# Fitting a nanobody to a Rho-binding antiterminator

The target is the Rho-binding antiterminator from Pseudoteredinibacter isoporae: MLSCQIYDVLELCCIYHLAIKVELESGQCVHGVPSDLGKDHSGDEILEILLHAVPSKTKHAIKLSQIVSIEALVQNPHFDKVEFLPENKK

The starting binder is a 121-residue nanobody: QVQLQESGGGVVGPGGSLRLACAFSGRISIILAIAWFRQTPGEERDFVAAIELEGGLTSYGDFVEGRFTITRDNAKNTVNLQMNFLKPEDTADYYCAALRRNSGPGEYSYWGQGTQVTVSS

The site on the target combines a strand surface, including Gln28 to His31 and Leu51, with a loop running from His52 to Ser56. The nanobody's CDR1 and CDR2 face the strands, while CDR3 and the framework residues Phe37 and Phe47 meet the loop. Numbering is sequential along each chain and follows no antibody scheme.

Every structure and outcome here is a computed prediction, and none is a lab measurement.

## 1. E52F/L99M

The binder's Glu52 rests against target His31 and hydrogen-bonds to its backbone and side chain, while Leu99 touches target His52. Would E52F/L99M help or hurt the interaction? It is predicted to hurt badly.

The variant has no reliable modelled placement, so there are no contacts to explain the drop or to tell the two replacements apart. The starting design remains the current lead.

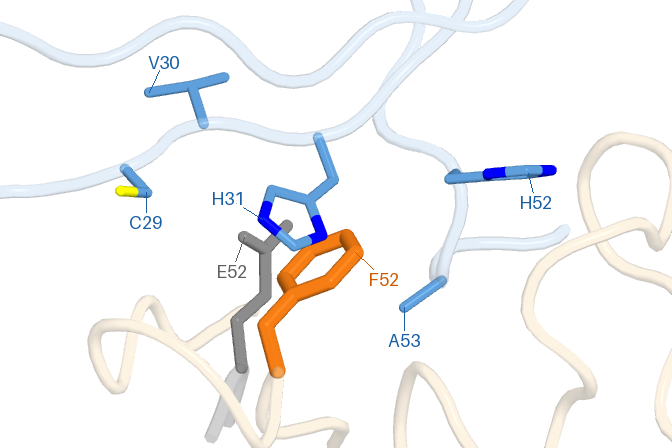
E52F near target Val30, His31 and Ala53, with the old side chain gray, the new one orange and target residues blue. In every panel, a dashed line is a polar contact in that particular model; some don't hold up in repeat predictions, and the text doesn't count them.

## 2. L32F

In CDR1, Leu32 leans on target His31. Is the L32F variant going to bind worse? Yes, the prediction is worse.

The phenylalanine reaches target His31 and His52, but the binder's Glu54 stops packing against target Lys21 and Cys29. The bigger ring may nudge CDR2 out of position, and Leu32 stays.

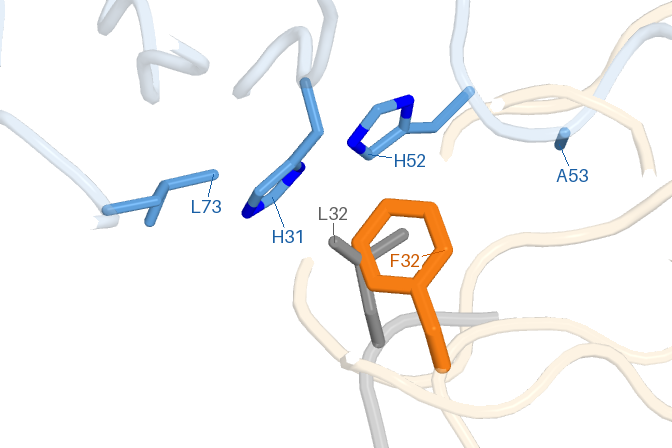
L32F beside target His31, His52 and Ala53.

## 3. L57Y/L99M

Leu57 in CDR2 touches target Val30, and Leu99 in CDR3 touches target His52. Is there any binding benefit from L57Y/L99M? Yes, a predicted benefit, and this becomes the current lead.

Tyr57 spreads across target Leu24, Gln28, Val30 and Leu51, while Met99 spans target His52 and Ala53. The binder's Glu54 gains a backbone hydrogen bond with target Cys29, though Ser103 loses its bond to target His52. A broad ring probably covers this mostly nonpolar patch better than leucine does, but either replacement could contribute.

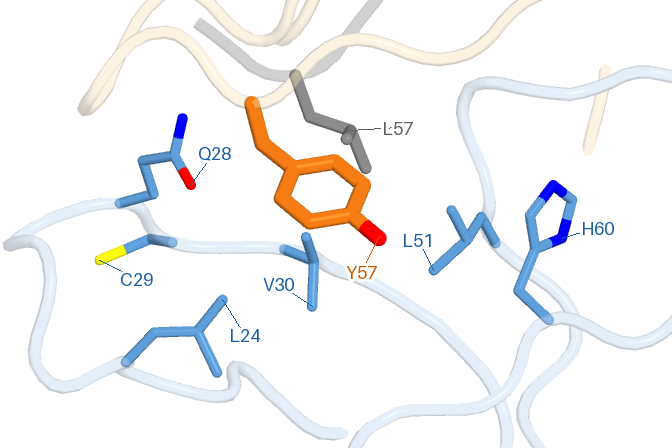
L57Y among target Leu24, Gln28, Val30 and Leu51.

## 4. G104P/P105K

In CDR3, Gly104 makes no lasting contact, and Pro105 sits against target His52. Is G104P/P105K a help, a hindrance or neither? Neither, really, in the prediction, so the lead is unchanged.

Lys105 lies along target Leu50 and His52 and hydrogen-bonds to the backbone of Leu51, Val54 and Ser56. These contacts don't explain the flat result, though moving a rigid proline within the loop might carry an offsetting cost.

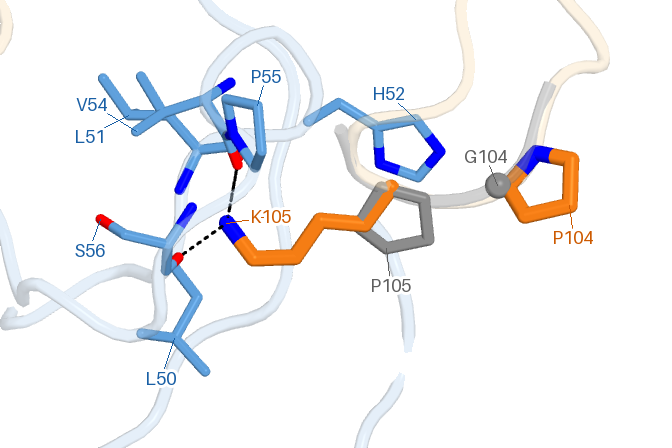
G104P/P105K beside target Leu50, Leu51, His52, Val54 and Ser56.

## 5. Y57D/S59I

The binder's Tyr57 covers the patch around target Val30, while Ser59 only grazes target Leu51, Val54 and His60. Does Y57D/S59I strengthen or weaken the complex? It greatly weakens the predicted complex and is dropped.

No dependable bound structure emerges. Putting a short, charged aspartate against nonpolar side chains is a plausible cause, although Ile59 may share the blame.

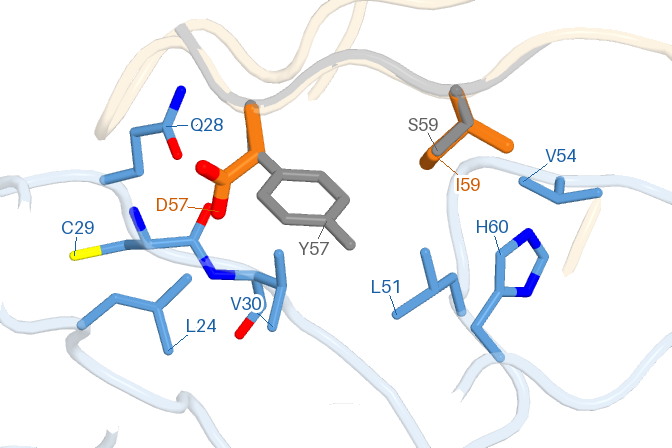
Y57D/S59I laid onto the earlier design's pose, near target Leu24, Val30, Leu51 and His60.

## 6. L32F/G55F

The binder's Leu32 contacts target His31, and Gly55 skims target Gly27, Gln28 and Cys29. Can you order L32F/G55F without worrying about losing binding? No, binding is expected to drop sharply.

Phe32 again meets target His31 and His52, and Phe55 settles on target Lys21, Gln28 and Cys29. However, the binder's Glu54 loses its salt bridge to target Lys21, and Glu52 its bond to the target's His31 backbone. The added bulk seems to displace useful polar contacts, and neither replacement is kept.

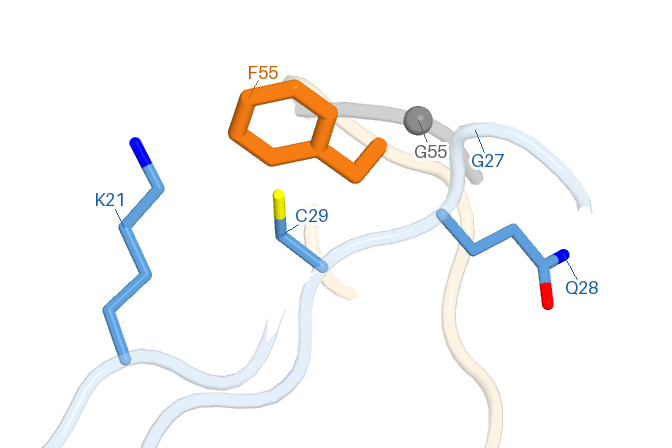
G55F near target Lys21, Gly27, Gln28 and Cys29.

## 7. R101I

Arg101 in CDR3 just brushes target His31. Would R101I help or hurt? Neither, really: predicted binding is about the same, and the lead keeps its arginine.

Ile101 finds no consistent partner, and the binder's Tyr57 slips off target Leu51. Position 101 is probably too peripheral for this change in charge to matter much.

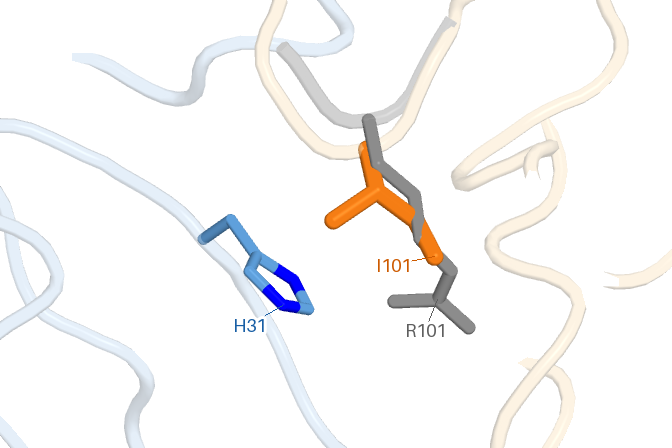
R101I near target His31.

## 8. A33G/Y57F

The binder's Ala33 lightly touches target Ala53, and Tyr57 lies on target Leu24, Gln28, Val30 and Leu51. Will the A33G/Y57F variant bind worse? Yes, its computed binding is worse, so it is set aside.

Gly33 has no persistent contact, and Phe57 keeps the patch except for target Leu51. The tyrosine hydroxyl may help seat the ring, or glycine may loosen CDR1. This pair cannot separate the two explanations.

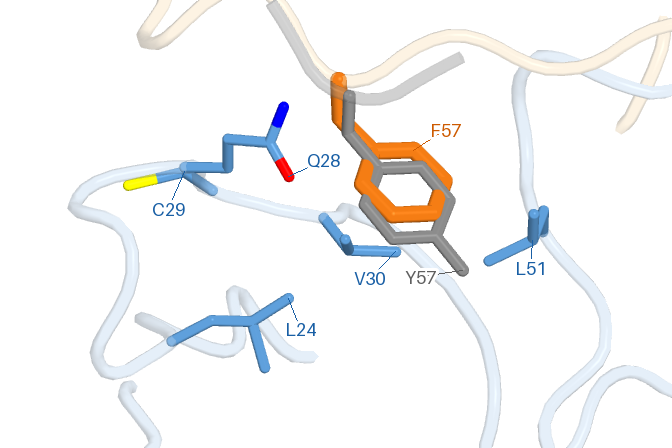
Y57F among target Leu24, Gln28, Val30 and Leu51.

## 9. E52L/Y57F

In the current lead, Glu52 touches target Val30 and hydrogen-bonds to His31, with the binder's Tyr57 on the adjoining patch. Does E52L/Y57F bring any benefit? None. It is a large predicted liability.

Leu52 contacts target Val30 and His31, but its side chain cannot hydrogen-bond. Phe57 trades target Leu24 for His60, and the binder's Glu54 loses both its backbone bond and its packing with target Cys29. Leucine may offer too little surface to repay the lost bonds, though Phe57 could also be responsible. The lead stands.

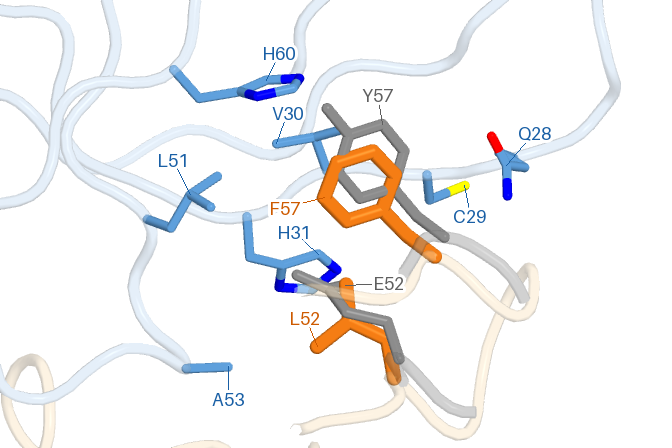
E52L/Y57F near target Cys29, Val30, His31, Leu51 and His60.

## 10. G55L/Y108L

The binder's Gly55 passes close to target Gly27 through Cys29, while Tyr108 presses on target Ala53 and hydrogen-bonds to its backbone. What is the verdict on G55L/Y108L: help, hindrance or neither? A severe predicted hindrance, and it goes no further.

The variant cannot be placed on the target with confidence. Leucine might strain the CDR2 turn, where glycine allows unusual backbone angles, or losing the tyrosine might unmoor CDR3.

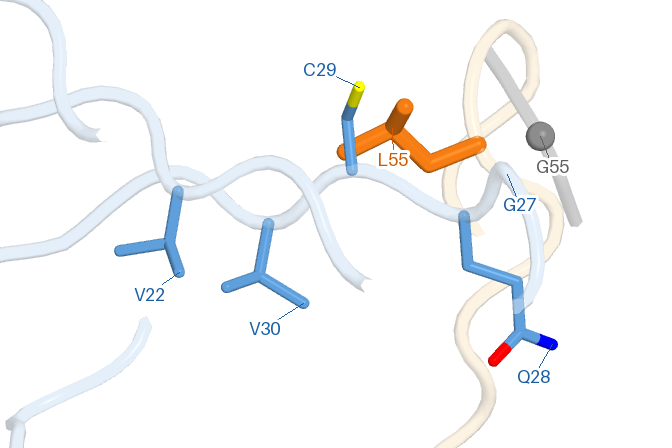
G55L laid onto the earlier design's pose, near target Gly27, Gln28 and Cys29.

## 11. L32Q/Y108V

The binder's Leu32 rests on target His31, and Tyr108 holds target Ala53. Does L32Q/Y108V strengthen or weaken the complex? It weakens the modelled complex by a wide margin, leaving the lead as it is.

Gln32 still touches target His31, but Val108 no longer holds the target, and the binder's Met99 loses target His52. Valine lacks tyrosine's reach and hydroxyl, which makes it the likelier culprit, although the polar glutamine may cost something too.

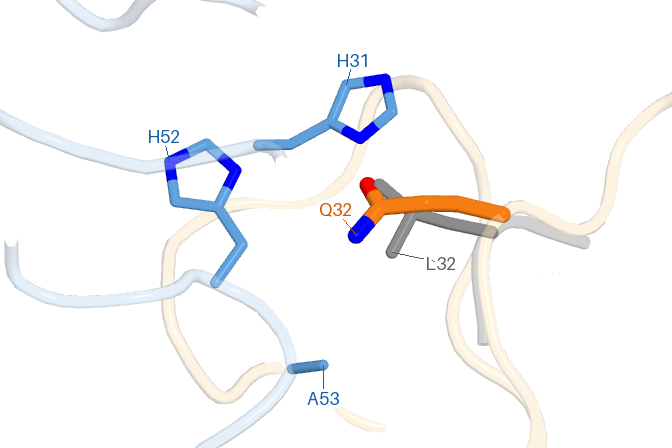
L32Q beside target His31, His52 and Ala53.

## 12. E52F

The binder's Glu52 still contacts target Val30 and hydrogen-bonds to His31. Can you order E52F without fear of losing binding? Yes, binding is predicted to improve, and this becomes the current lead.

Phe52 gives up those hydrogen bonds and covers target Val30, His31, Leu51 and Ala53. The binder's Ser59 also gains packing and a hydrogen bond with target His60.

This design differs from variant 1 only in having tyrosine instead of leucine at position 57, yet it fares very differently. The rings of Phe52 and Tyr57 both touch target Val30 and Leu51, so they probably work as one continuous surface.

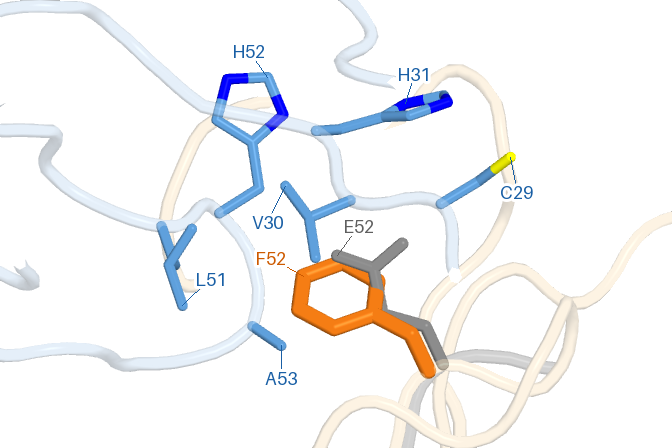
E52F among target Val30, His31, Leu51 and Ala53.

## 13. F52Y/G106L

The binder's Phe52 bridges the target's strands and loop, and Gly106 shares a backbone hydrogen bond with target His52. Would F52Y/G106L help or hurt? Neither, as computed, so the lead carries on.

Tyr52 adds hydrogen bonds to the target backbone at His31, His52 and Ala53. Leu106 keeps its backbone bond and reaches target Val54 and Pro55, but the binder's Phe37 loses touch with that proline. The gains may be balanced by lost packing and the cost of taking a hydroxyl out of water.

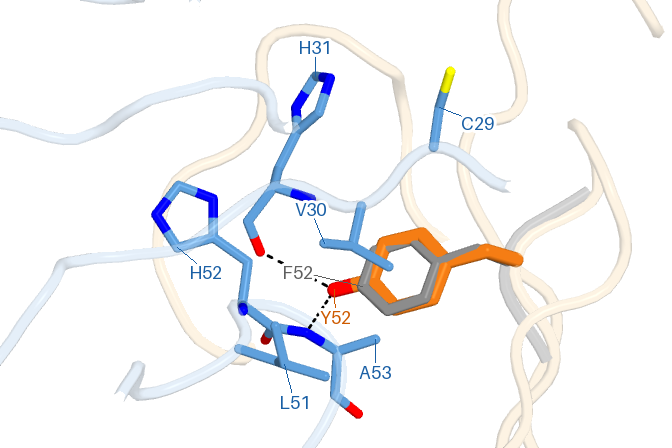
F52Y near target Val30, His31, Leu51, His52 and Ala53.

## 14. S103A/P105K

In CDR3, Ser103 makes glancing contact with target His52, and Pro105 rests against it. Is the S103A/P105K variant going to bind worse? No, it is predicted to bind better, and it becomes the current lead.

Ala103 remains marginal. Lys105 runs along target Leu50 and His52 and hydrogen-bonds to the backbone of Leu51, Val54 and Ser56. Lysine suits such a spot because its long stem can pack while its amine reaches backbone carbonyls. Variant 4 has the same lysine contacts without a gain, so keeping Gly104 flexible, introducing Ala103, or both may matter.

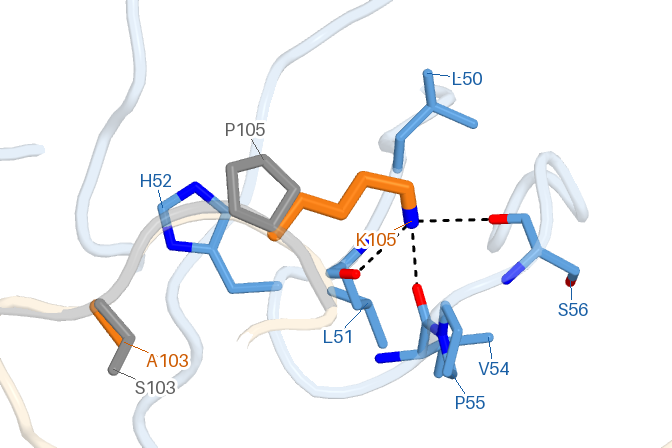
S103A/P105K beside target Leu50, Leu51, His52, Val54 and Ser56.

## 15. F52E/Y57L

The binder's Phe52 and Tyr57 share the surface around target Val30 and Leu51. Is there any benefit from F52E/Y57L, which restores their starting residues? None. Predicted binding falls steeply, and both rings stay.

Glu52 recovers its bonds to target His31, but Leu57 reaches only target Gln28 and Val30. The binder also loses Glu54's backbone bond to target Cys29 and Ser59's hold on target His60. Broad aromatic coverage appears to be worth more than the recovered bonds.

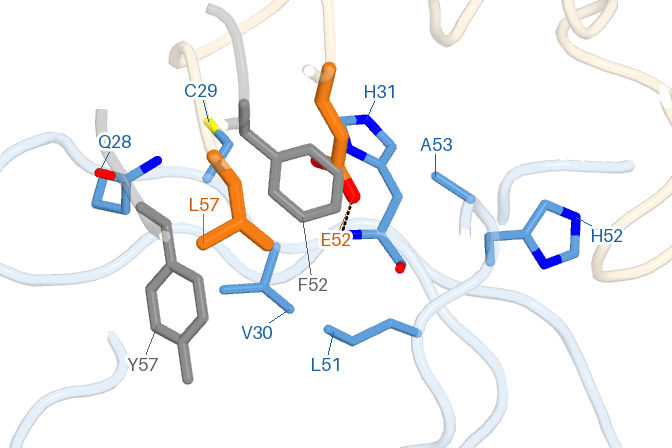
F52E/Y57L near target Gln28, Val30, His31 and Leu51.

## 16. A33L

Ala33 in CDR1 only just reaches target Ala53. Is A33L a help, a hindrance or neither? A predicted hindrance, so alanine stays.

Leu33 makes fuller contact with target Ala53, but the binder's Met99 loses its own contact there. Phe52 comes off target Leu51, and Ser59 stops packing on target His60. The larger side chain probably wedges its neighbors away.

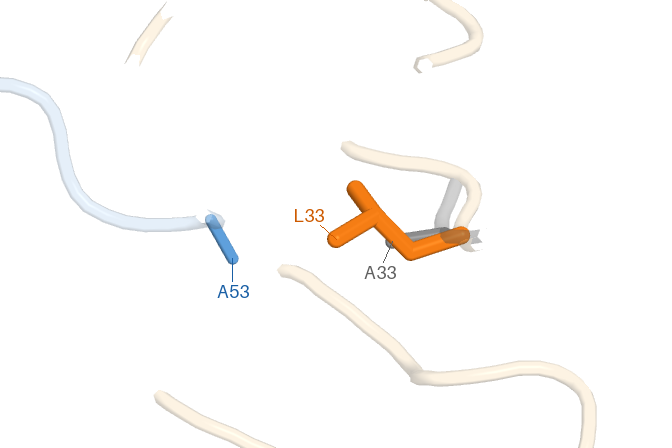
A33L beside target Ala53.

## 17. G106V

The binder's Gly106 pairs backbone to backbone with target His52. Does G106V strengthen or weaken the complex? It weakens the predicted complex and is not kept.

Val106 touches target His52 and Pro55 but loses the backbone bond. The binder's Lys105 also loses its packing on target Leu50 and His52 and its bond to Leu51. Since leucine preserves the backbone pairing in variant 13, the trouble may lie more in valine's branching next to the backbone than in its size.

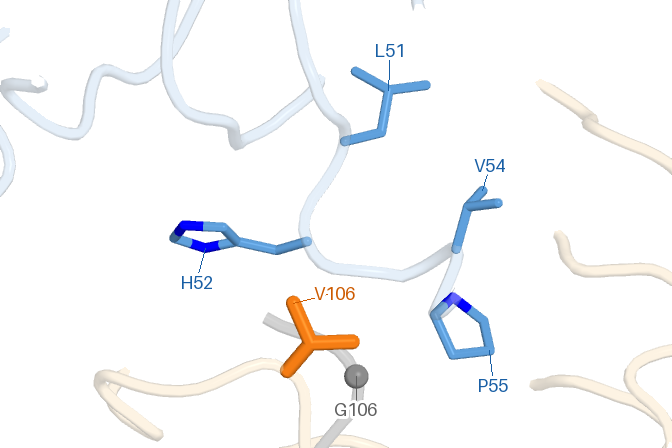
G106V near target Leu51, His52, Val54 and Pro55.

## What this target wants from a binder

The best design is variant 14, which carries E52F/L57Y/L99M/S103A/P105K and is predicted to bind far better than the start, with a confidently modelled interface.

Its sequence is: QVQLQESGGGVVGPGGSLRLACAFSGRISIILAIAWFRQTPGEERDFVAAIFLEGGYTSYGDFVEGRFTITRDNAKNTVNLQMNFLKPEDTADYYCAAMRRNAGKGEYSYWGQGTQVTVSS

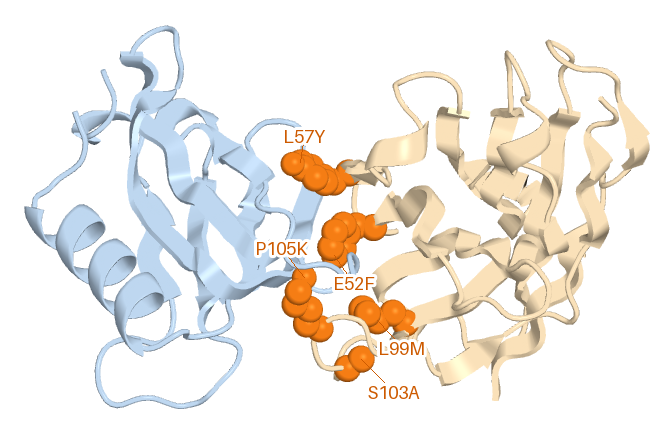
The whole final complex, with the target pale blue, the binder pale orange and side chains that differ from the start as orange spheres.

On the strands, the predictions favor aromatic side chains at binder positions 52 and 57, together covering target Leu24, Val30 and Leu51. Phe52 pays off beside Tyr57 but not beside Leu57. Polar contacts flank them: the binder's Glu54 pairs with target Lys21 and the Cys29 backbone, and Ser59 with target His60.

At the target loop, the favored design combines backbone hydrogen bonds from Lys105, Gly106 and Tyr108 with nonpolar packing from the binder's Met99, Phe37 and Phe47. Binder position 101 looks tolerant, even though its arginine ends up near the like charge of target Lys21.

The predictions disfavor extra bulk at binder positions 32 and 33, and valine at 106. Paired replacements also warn, less conclusively, against aspartate at 57, large side chains at 55 and smaller aliphatic ones at 108. Above all, they favor side chains that add coverage while leaving their neighbors seated.